Substitutions in a minibinder against a Pseudoalteromonas thermostable hemolysin

The chemical problem at this site on the Pseudoalteromonas thermostable hemolysin was its mixed surface. Helices carrying leucines alongside charged side chains lay next to loops rich in serine and glutamine, so a binder had to cover nonpolar patches without leaving buried polar groups short of partners. All structures and binding changes described here were computed, and none was checked by experiment.

The target sequence was: MSAIPLHNQTISASALLWAKVGQIGRDELEQTVKSGFASAYQANLHDFYPLLSRLSTSQGDCVLGLRLAANADLFVEQYLQQPIERFLPQCQTRAQIAELGNLYSTHRSATLGHFIVVTRAFLDTDIQYLAFTGTLQVRNLMAWCEVPICELSVAQSECVASALDYGSYYAADPKVCVVDLRSAQQVVANNKLFSKLADLYAREAEQLKKGLCV

The starting binder, 66 residues in three helices, was: MSEEQDEKAAYILRYLFRNGNPAVSEEAEDKLFKLAQELLDGTEYTDDEVQKMIDDIVEEDKKERQ

Here is the predicted structure of the unmutated complex.
């Protein structure tokens, strides 16, 4: 089988950079999130997720943070009257729940790619639910991908003590959302385009999985 | 043959995600995704045809954005 002439690009280094607190690269990732929220919302963030991840694409970059509910209370639980697992009837333990936050992206493609990386990183793990605060833009992307989301609550700024640090973030219509990762993984597996994109990022997904220790 | 179409679709995805090409509008991105989907569905285009379609989509996008 002959390769197409367009295959002549060099194999690039990993498109993903992740770091936990105290690791090399962490300060740069925190500054990227902080600068991104300042630019987008005139926000002044002081708190960051325990793992930060940046995916670099031709179209732009996407940075996000991840935490495991087994290890901590979730940021989105501030918007809820009960622990998040009480809203998930099939959830047996908090160890099945992860949270995504500190999301800043310069382009829809970078967000899509990073979400596919995260979804693939959790494949064959105990993590079955991904919780996040979804702005209208993020919820529209999920709808475009045909990934079902469960909206648990409006993300009301008065529920968060540090809300003044978020600038205009709450004008983006954020809602507390949960994705069933097995459903998201099925969407990826059943869509040829998303499957190919997931294959493109197989190395990046494995790197993230190792960082999360899942 | 389907591997050849898969490689052309992979090229479009690398164009959008890894090759360092200038950003395009969401409309142009959607057209490139559609082209990749057509290739994955088995539509046969030559390498030259795929490159021309990419170039045309990008050029039209530039004109519409100034």
């Amino acid at each position: 089988m002959s390769a197409i002439p367009l295959h002549n690009q060099t194999i690039s280094a990993s498109a993903l950079l992740w770091a936990k607190v105290g690791q090399i690269g962490r300060d740069e990732l925190e500054q990227t999130v902080k600068s991104g929220f300042a630019s987008a919302y005139q926000a002044n963030l002081h708190d960051f997720y325990p793992l930060l991840s940046r995916l670099s694409t031709s179209q732009g970059d996407c940075v996000l943070g991840l935490r495991l509910a087994a290890n901590a209370d979730l940021f989105v639980e501030q918007y809820l009257q009960q622990p998040i697992e009480r809203f998930l009837p099939q959830c047996q333990t908090r160890a099945q729940i992860a949270e995504l936050g500190n999301l800043y992206s310069t382009h829809r493609s970078a967000t899509l790619g990073h979400f596919i990386v995260v979804t693939r990183a959790f494949l064959d793990t105990d993590i079955q639910y991904l919780a996040f605060t979804g702005t209208l833009q993020v919820r529209n992307l999920m709808a475009w991908c045909e990934v079902p989301i469960c909206e648990l609550s409006v993300a009301q700024s008065e529920c968060v003590a540090s809300a003044l640090d978020y600038g205009s973030y709450y004008a983006a219509d954020p809602k507390v959302c949960v994705v069933d990762l097995r459903s998201a993984q099925q969407v990826v597996a059943n869509n040829k385009l998303f499957s190919k994109l997931a294959d493109l990022y197989a190395r990046e997904a494995e790197q993230l999985k190792k960082g999360l220790c899942v | 043959m389907s591997e050849e179409q898969d490689e052309k679709a992979a090229y479009i995805l690398r164009y959008l995600f890894r090759n360092g090409n200038p950003a395009v509008s969401e409309e142009a991105e959607d057209k490139l995704f559609k082209l990749a989907q057509e290739l994955l569905d088995g539509t046969e285009y030559t390498d030259d045809e795929v490159q021309k379609m990419i170039d045309d989509i990008v050029e039209e996008d530039k004109k519409e954005r100034q």

Each mutant was made from the best design so far, the incumbent, and compared with it.

After E29Q, the binder was predicted to bind more loosely. Its Glu29, in helix 2, had formed a salt bridge with target Arg108 and a hydrogen bond with target Ser109. Glutamine kept the hydrogen bond but lost the charge pairing, which probably explained the decline. A new backbone hydrogen bond from binder Pro22 to target Gln59 did not compensate.

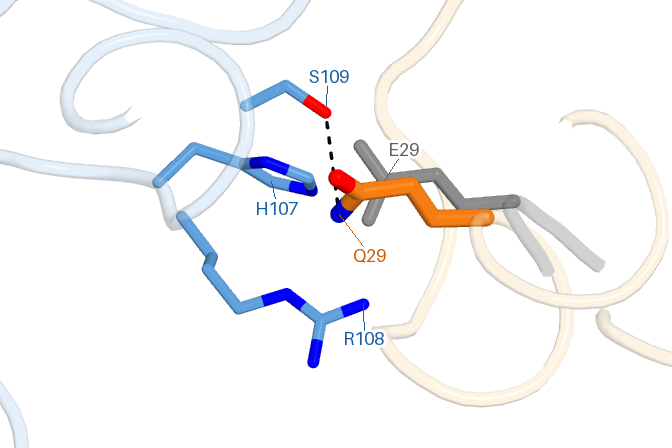
E29Q is shown with the old side chain in gray, the new one in orange, and target His107, Arg108 and Ser109 in blue. Dashes in these pictures mark polar contacts in a single prediction; the discussion ignores those that don't recur across predictions.

L13D/L16Y came out far looser than the incumbent in the prediction. In helix 1, binder Leu13 had rested against target Leu193 and Lys196, and binder Leu16 against target Gln59. The mutant could not be placed reliably. Putting a carboxylate into a nonpolar contact was a plausible cause, but the bulkier tyrosine could also have contributed.

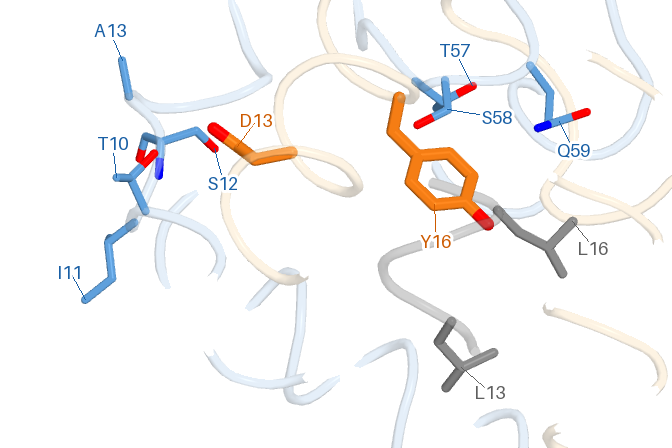
L13D/L16Y is laid onto the earlier pose, with target residues including Thr57, Ser58 and Gln59.

The predicted effect of Q37L was neither stronger nor weaker binding. In helix 2, leucine made a fuller contact with target Leu193 than glutamine had, but binder Leu40 lost its contact with that same residue, suggesting an even trade.

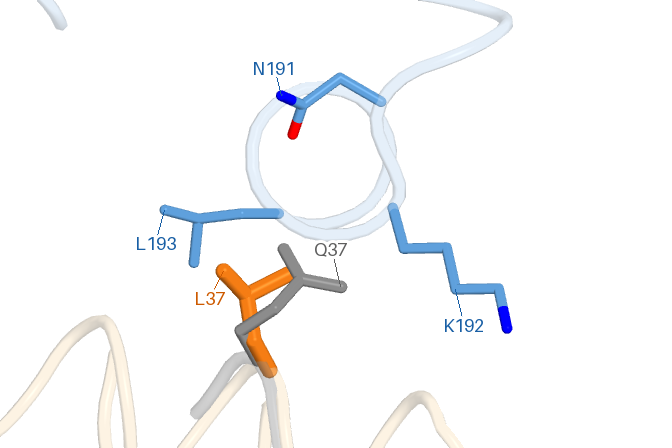
Q37L is shown with target Asn191, Lys192 and Leu193.

With A36R, the computed affinity fell sharply. Binder Ala36, in helix 2, had only grazed target Leu193, and the mutant gave no dependable bound structure. There was probably no room for a long, charged side chain beside that leucine.

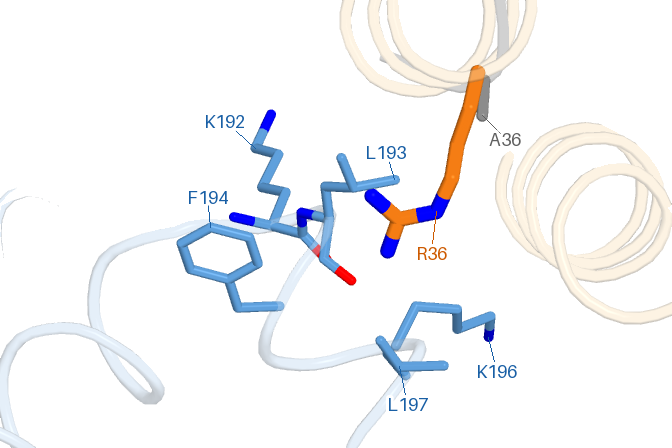
A36R is laid onto the earlier pose, with target residues including Lys192, Leu193 and Leu197.

Against the incumbent, V24S/Q51W lost heavily on predicted binding. The backbone of binder loop residue Val24 had hydrogen-bonded to target Gln59 and His107, while binder Gln51, in helix 3, had just reached target Leu6. The mutant's placement was uncertain, and the damage could not be assigned to either substitution alone.

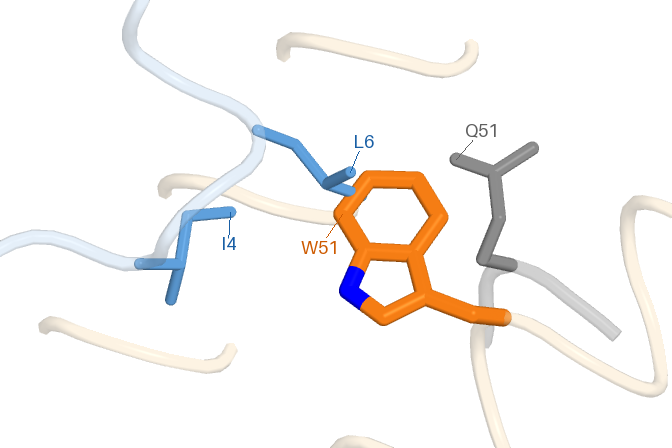
Q51W is laid onto the earlier pose beside target Ile4 and Leu6.

After D61H, the binder was expected to bind as before. Neither side chain at this helix 3 position made lasting contact with the target. The starting design was still the incumbent.

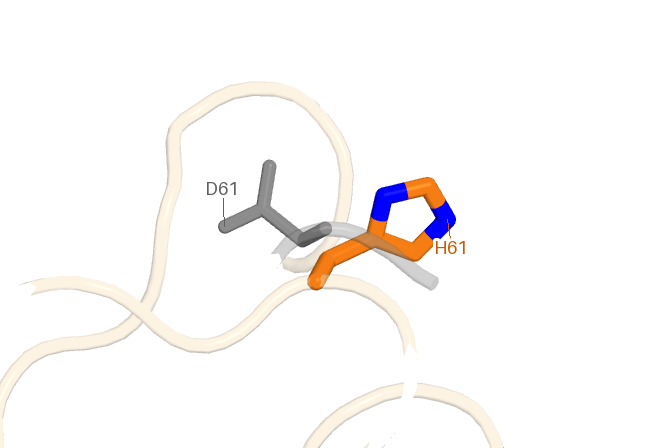
D61H is shown with no target residue close enough to draw.

F33M came out tighter in the prediction and became the incumbent. Binder Phe33, in helix 2, had touched target Leu112, Trp144 and Leu193, whereas methionine kept only Leu193. Elsewhere, backbone hydrogen bonds formed from binder Tyr15 to target Ser58 and from binder Phe17 to target Tyr201. Phe17 gave up contacts with target Thr57 and Ser58, and binder Leu16 lost its hydrogen bond to target Gln59. The flexible methionine may have let the binder settle differently, though the contacts did not clearly explain the gain.

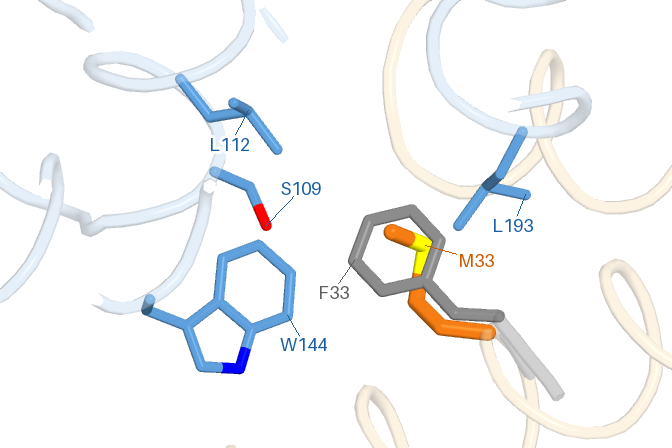
F33M is shown with target Ser109, Leu112, Trp144 and Leu193.

The modelled effect of D41E was no real change in binding. Binder Asp41, in helix 2, had paired with target Lys192 in the starting design but only brushed it in this incumbent. The longer glutamate did no better, and binder Leu40 lost its backbone hydrogen bond to that lysine.

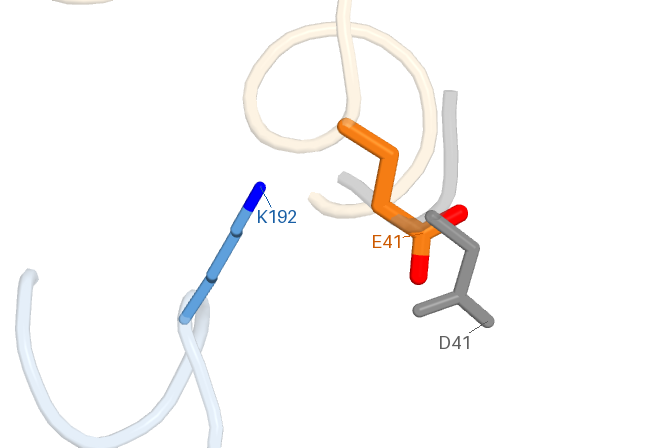
D41E is shown with target Lys192.

With V24L, the predicted affinity dropped. Both versions of this binder loop residue made a backbone hydrogen bond to target Gln59, so the contacts offered no explanation. Beta-branched valine may have been better at holding the loop in shape.

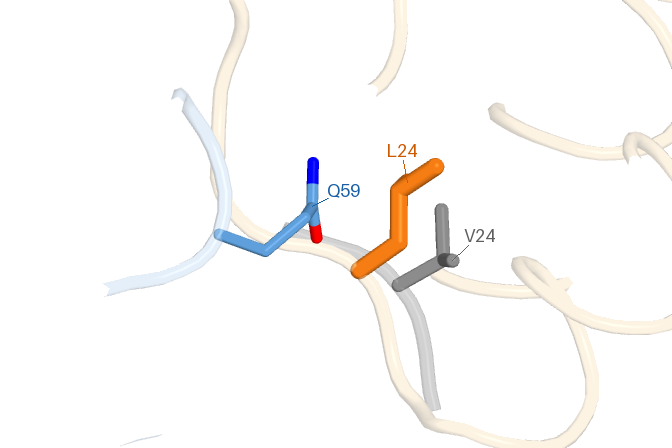
V24L is shown with target Gln59.

Against the incumbent, N19P won on predicted binding and was carried forward. Binder Asn19, in the loop after helix 1, had made only glancing contact with target Ser58. Proline sat against target Ala15 and Ser56, and binder Glu29 gained a hydrogen bond to target His107. The ring probably supplied nonpolar contact while restricting the loop's motion.

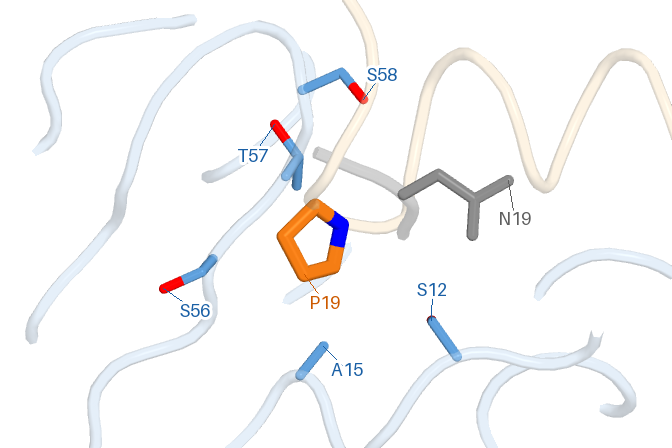
N19P is shown with the old binder laid onto the new pose, near target residues including Ala15, Ser56 and Ser58.

After D41A, binding was predicted to remain much the same. Binder Asp41 had regained its salt bridge with target Lys192 in this incumbent, and alanine removed it, while binder Gln37 picked up contact with target Leu193. A charge pair that came and went between models was probably worth little.

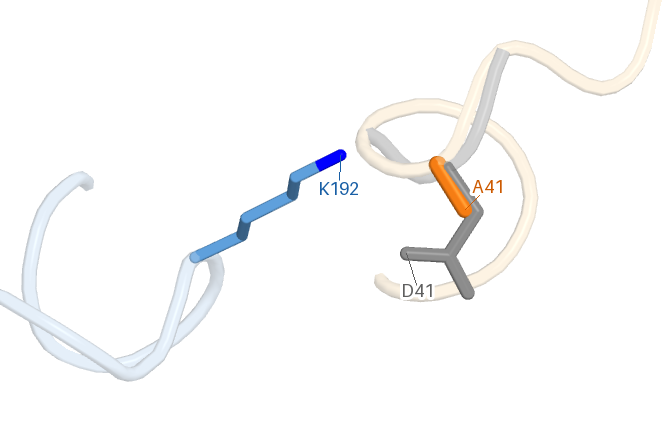
D41A is shown with target Lys192.

P22L was computed to be on par with the incumbent. Binder Pro22 had skimmed target Ser58 and Gln59 from the loop, and leucine only skimmed Gln59. Binder Glu26 lost its contact with target Arg108 at no evident cost.

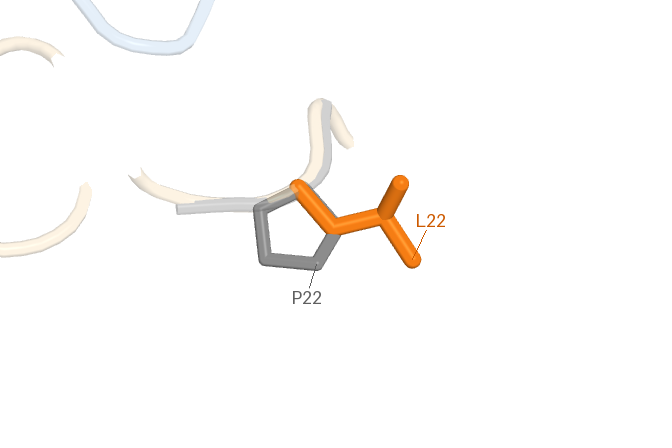
P22L is shown with no target residue near enough to draw.

The expected effect of N21G was neither a gain nor a loss in binding. Binder loop residue Asn21 had hydrogen-bonded to target Ser58 through backbone and side chain. Glycine lost those bonds, and the one from binder Arg14 to target Gln9 also disappeared. Such bonds may have offered little advantage over bonds to water.

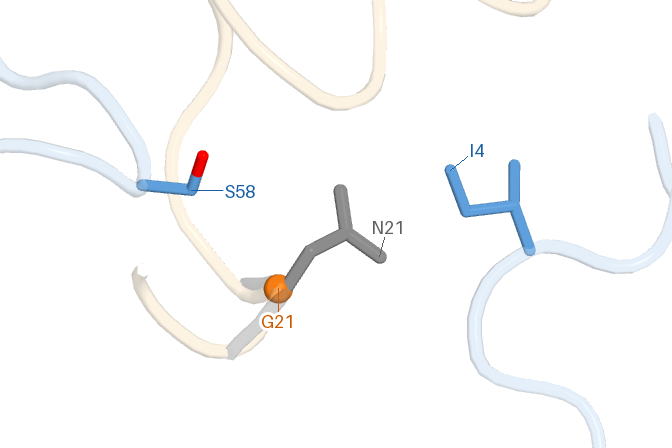
N21G is shown with target Ile4 and Ser58.

With N21L, the predicted affinity also stayed where it was. Leucine exchanged the hydrogen bonds to target Ser58 for nonpolar contact with target Ile11. Together with the glycine result, this suggested a permissive position.

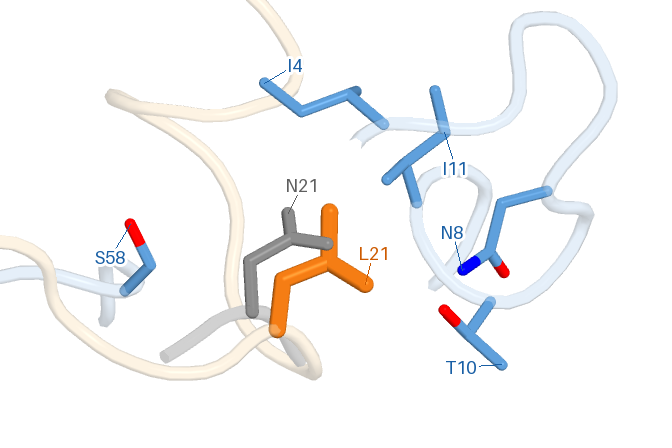
N21L is shown with target residues including Thr10, Ile11 and Ser58.

Against the incumbent, L16M/I54E tied on modelled binding. Binder position 16 traded packing against target Gln59 for backbone hydrogen bonds with target Ser58, and position 54, in helix 3, lost a faint contact with target Ala3. Binder Ala10 gained contact with target Lys196, while binder Asp6, Arg14 and Arg18 lost polar links to target Lys196, Gln9 and Ser12, respectively. These shifts may have cancelled out.

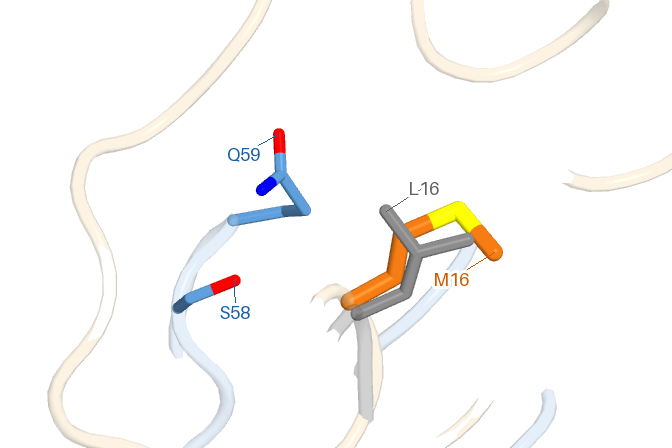
L16M is shown with target Ser58 and Gln59.

Y15G/R18F came out tighter in the prediction and became the incumbent. Binder Arg18, just past helix 1, had formed a salt bridge with target Glu204 and hydrogen bonds to target Ser12, Ala13 and Leu200. Phenylalanine gave those up and lay against target Ala15, Leu200, Tyr201 and Glu204, keeping the backbone pairing with target Ser58. Binder Gly15 retained the tyrosine's backbone hydrogen bond to Ser58, while binder Asp6 and Arg14 lost polar links to target Lys196 and Gln9. An aromatic ring plausibly suited this largely nonpolar patch, but neither substitution was tested alone.

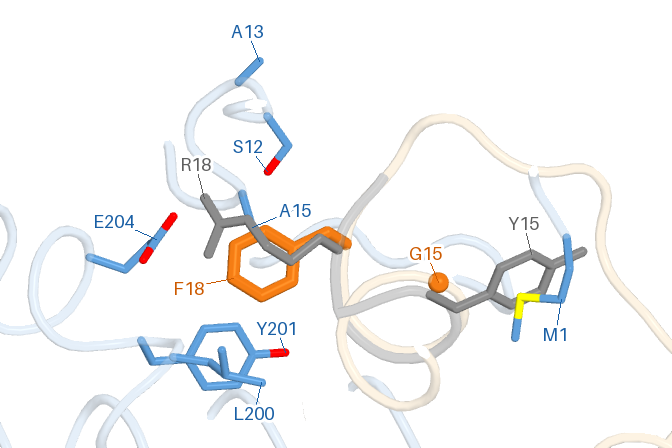
Y15G/R18F is shown with target residues including Ala15, Leu200, Tyr201 and Glu204.

After V58L, the binder was predicted to bind as it had before, and the incumbent stayed. Neither valine nor leucine at this helix 3 position held a stable contact with the target.

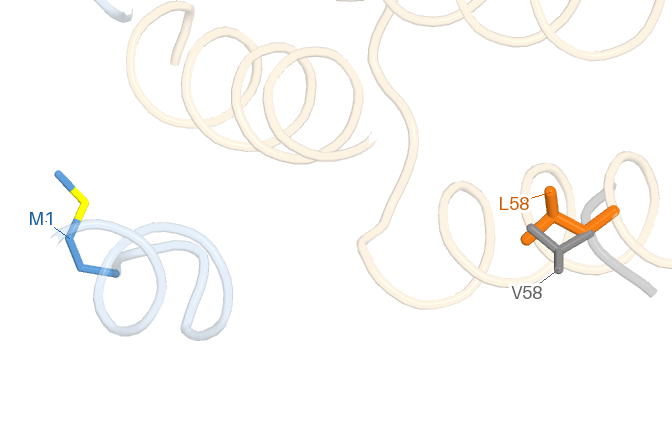
V58L is shown with target Met1.

The best design overall carried Y15G/R18F/N19P/F33M. It had a confidently modelled interface and was predicted to bind far better than the starting design.

Its sequence was: MSEEQDEKAAYILRGLFFPGNPAVSEEAEDKLMKLAQELLDGTEYTDDEVQKMIDDIVEEDKKERQ

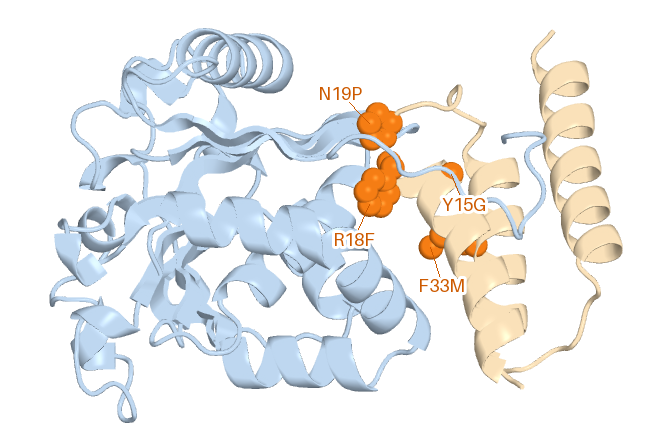
The final complex is shown with the target in pale blue, the binder in pale orange, and the side chains that differ from the start as orange spheres.

Taken together, the predictions favored a nonpolar center. Binder Leu13, Phe17 and Phe18 covered target Leu197, Leu200 and Tyr201, while binder Met33 and Leu40 met target Leu193, with methionine preferred over phenylalanine at 33. They favored proline at binder position 19, against target Ala15 and Ser56, and supported Phe18 and Gly15 as a pair. Around that center, they favored binder backbone hydrogen bonds to target Ser58 and Gln59, valine at binder position 24, and an acidic side chain at 29, near target His107, Arg108 and Ser109.

The changes to avoid, according to the same predictions, were arginine in place of the small Ala36, glutamine at 29, leucine at 24, and the combinations L13D/L16Y and V24S/Q51W. The substitutions tried at binder positions 21, 22, 37, 41, 58 and 61 made little predicted difference, even when they removed a hydrogen bond or a salt bridge.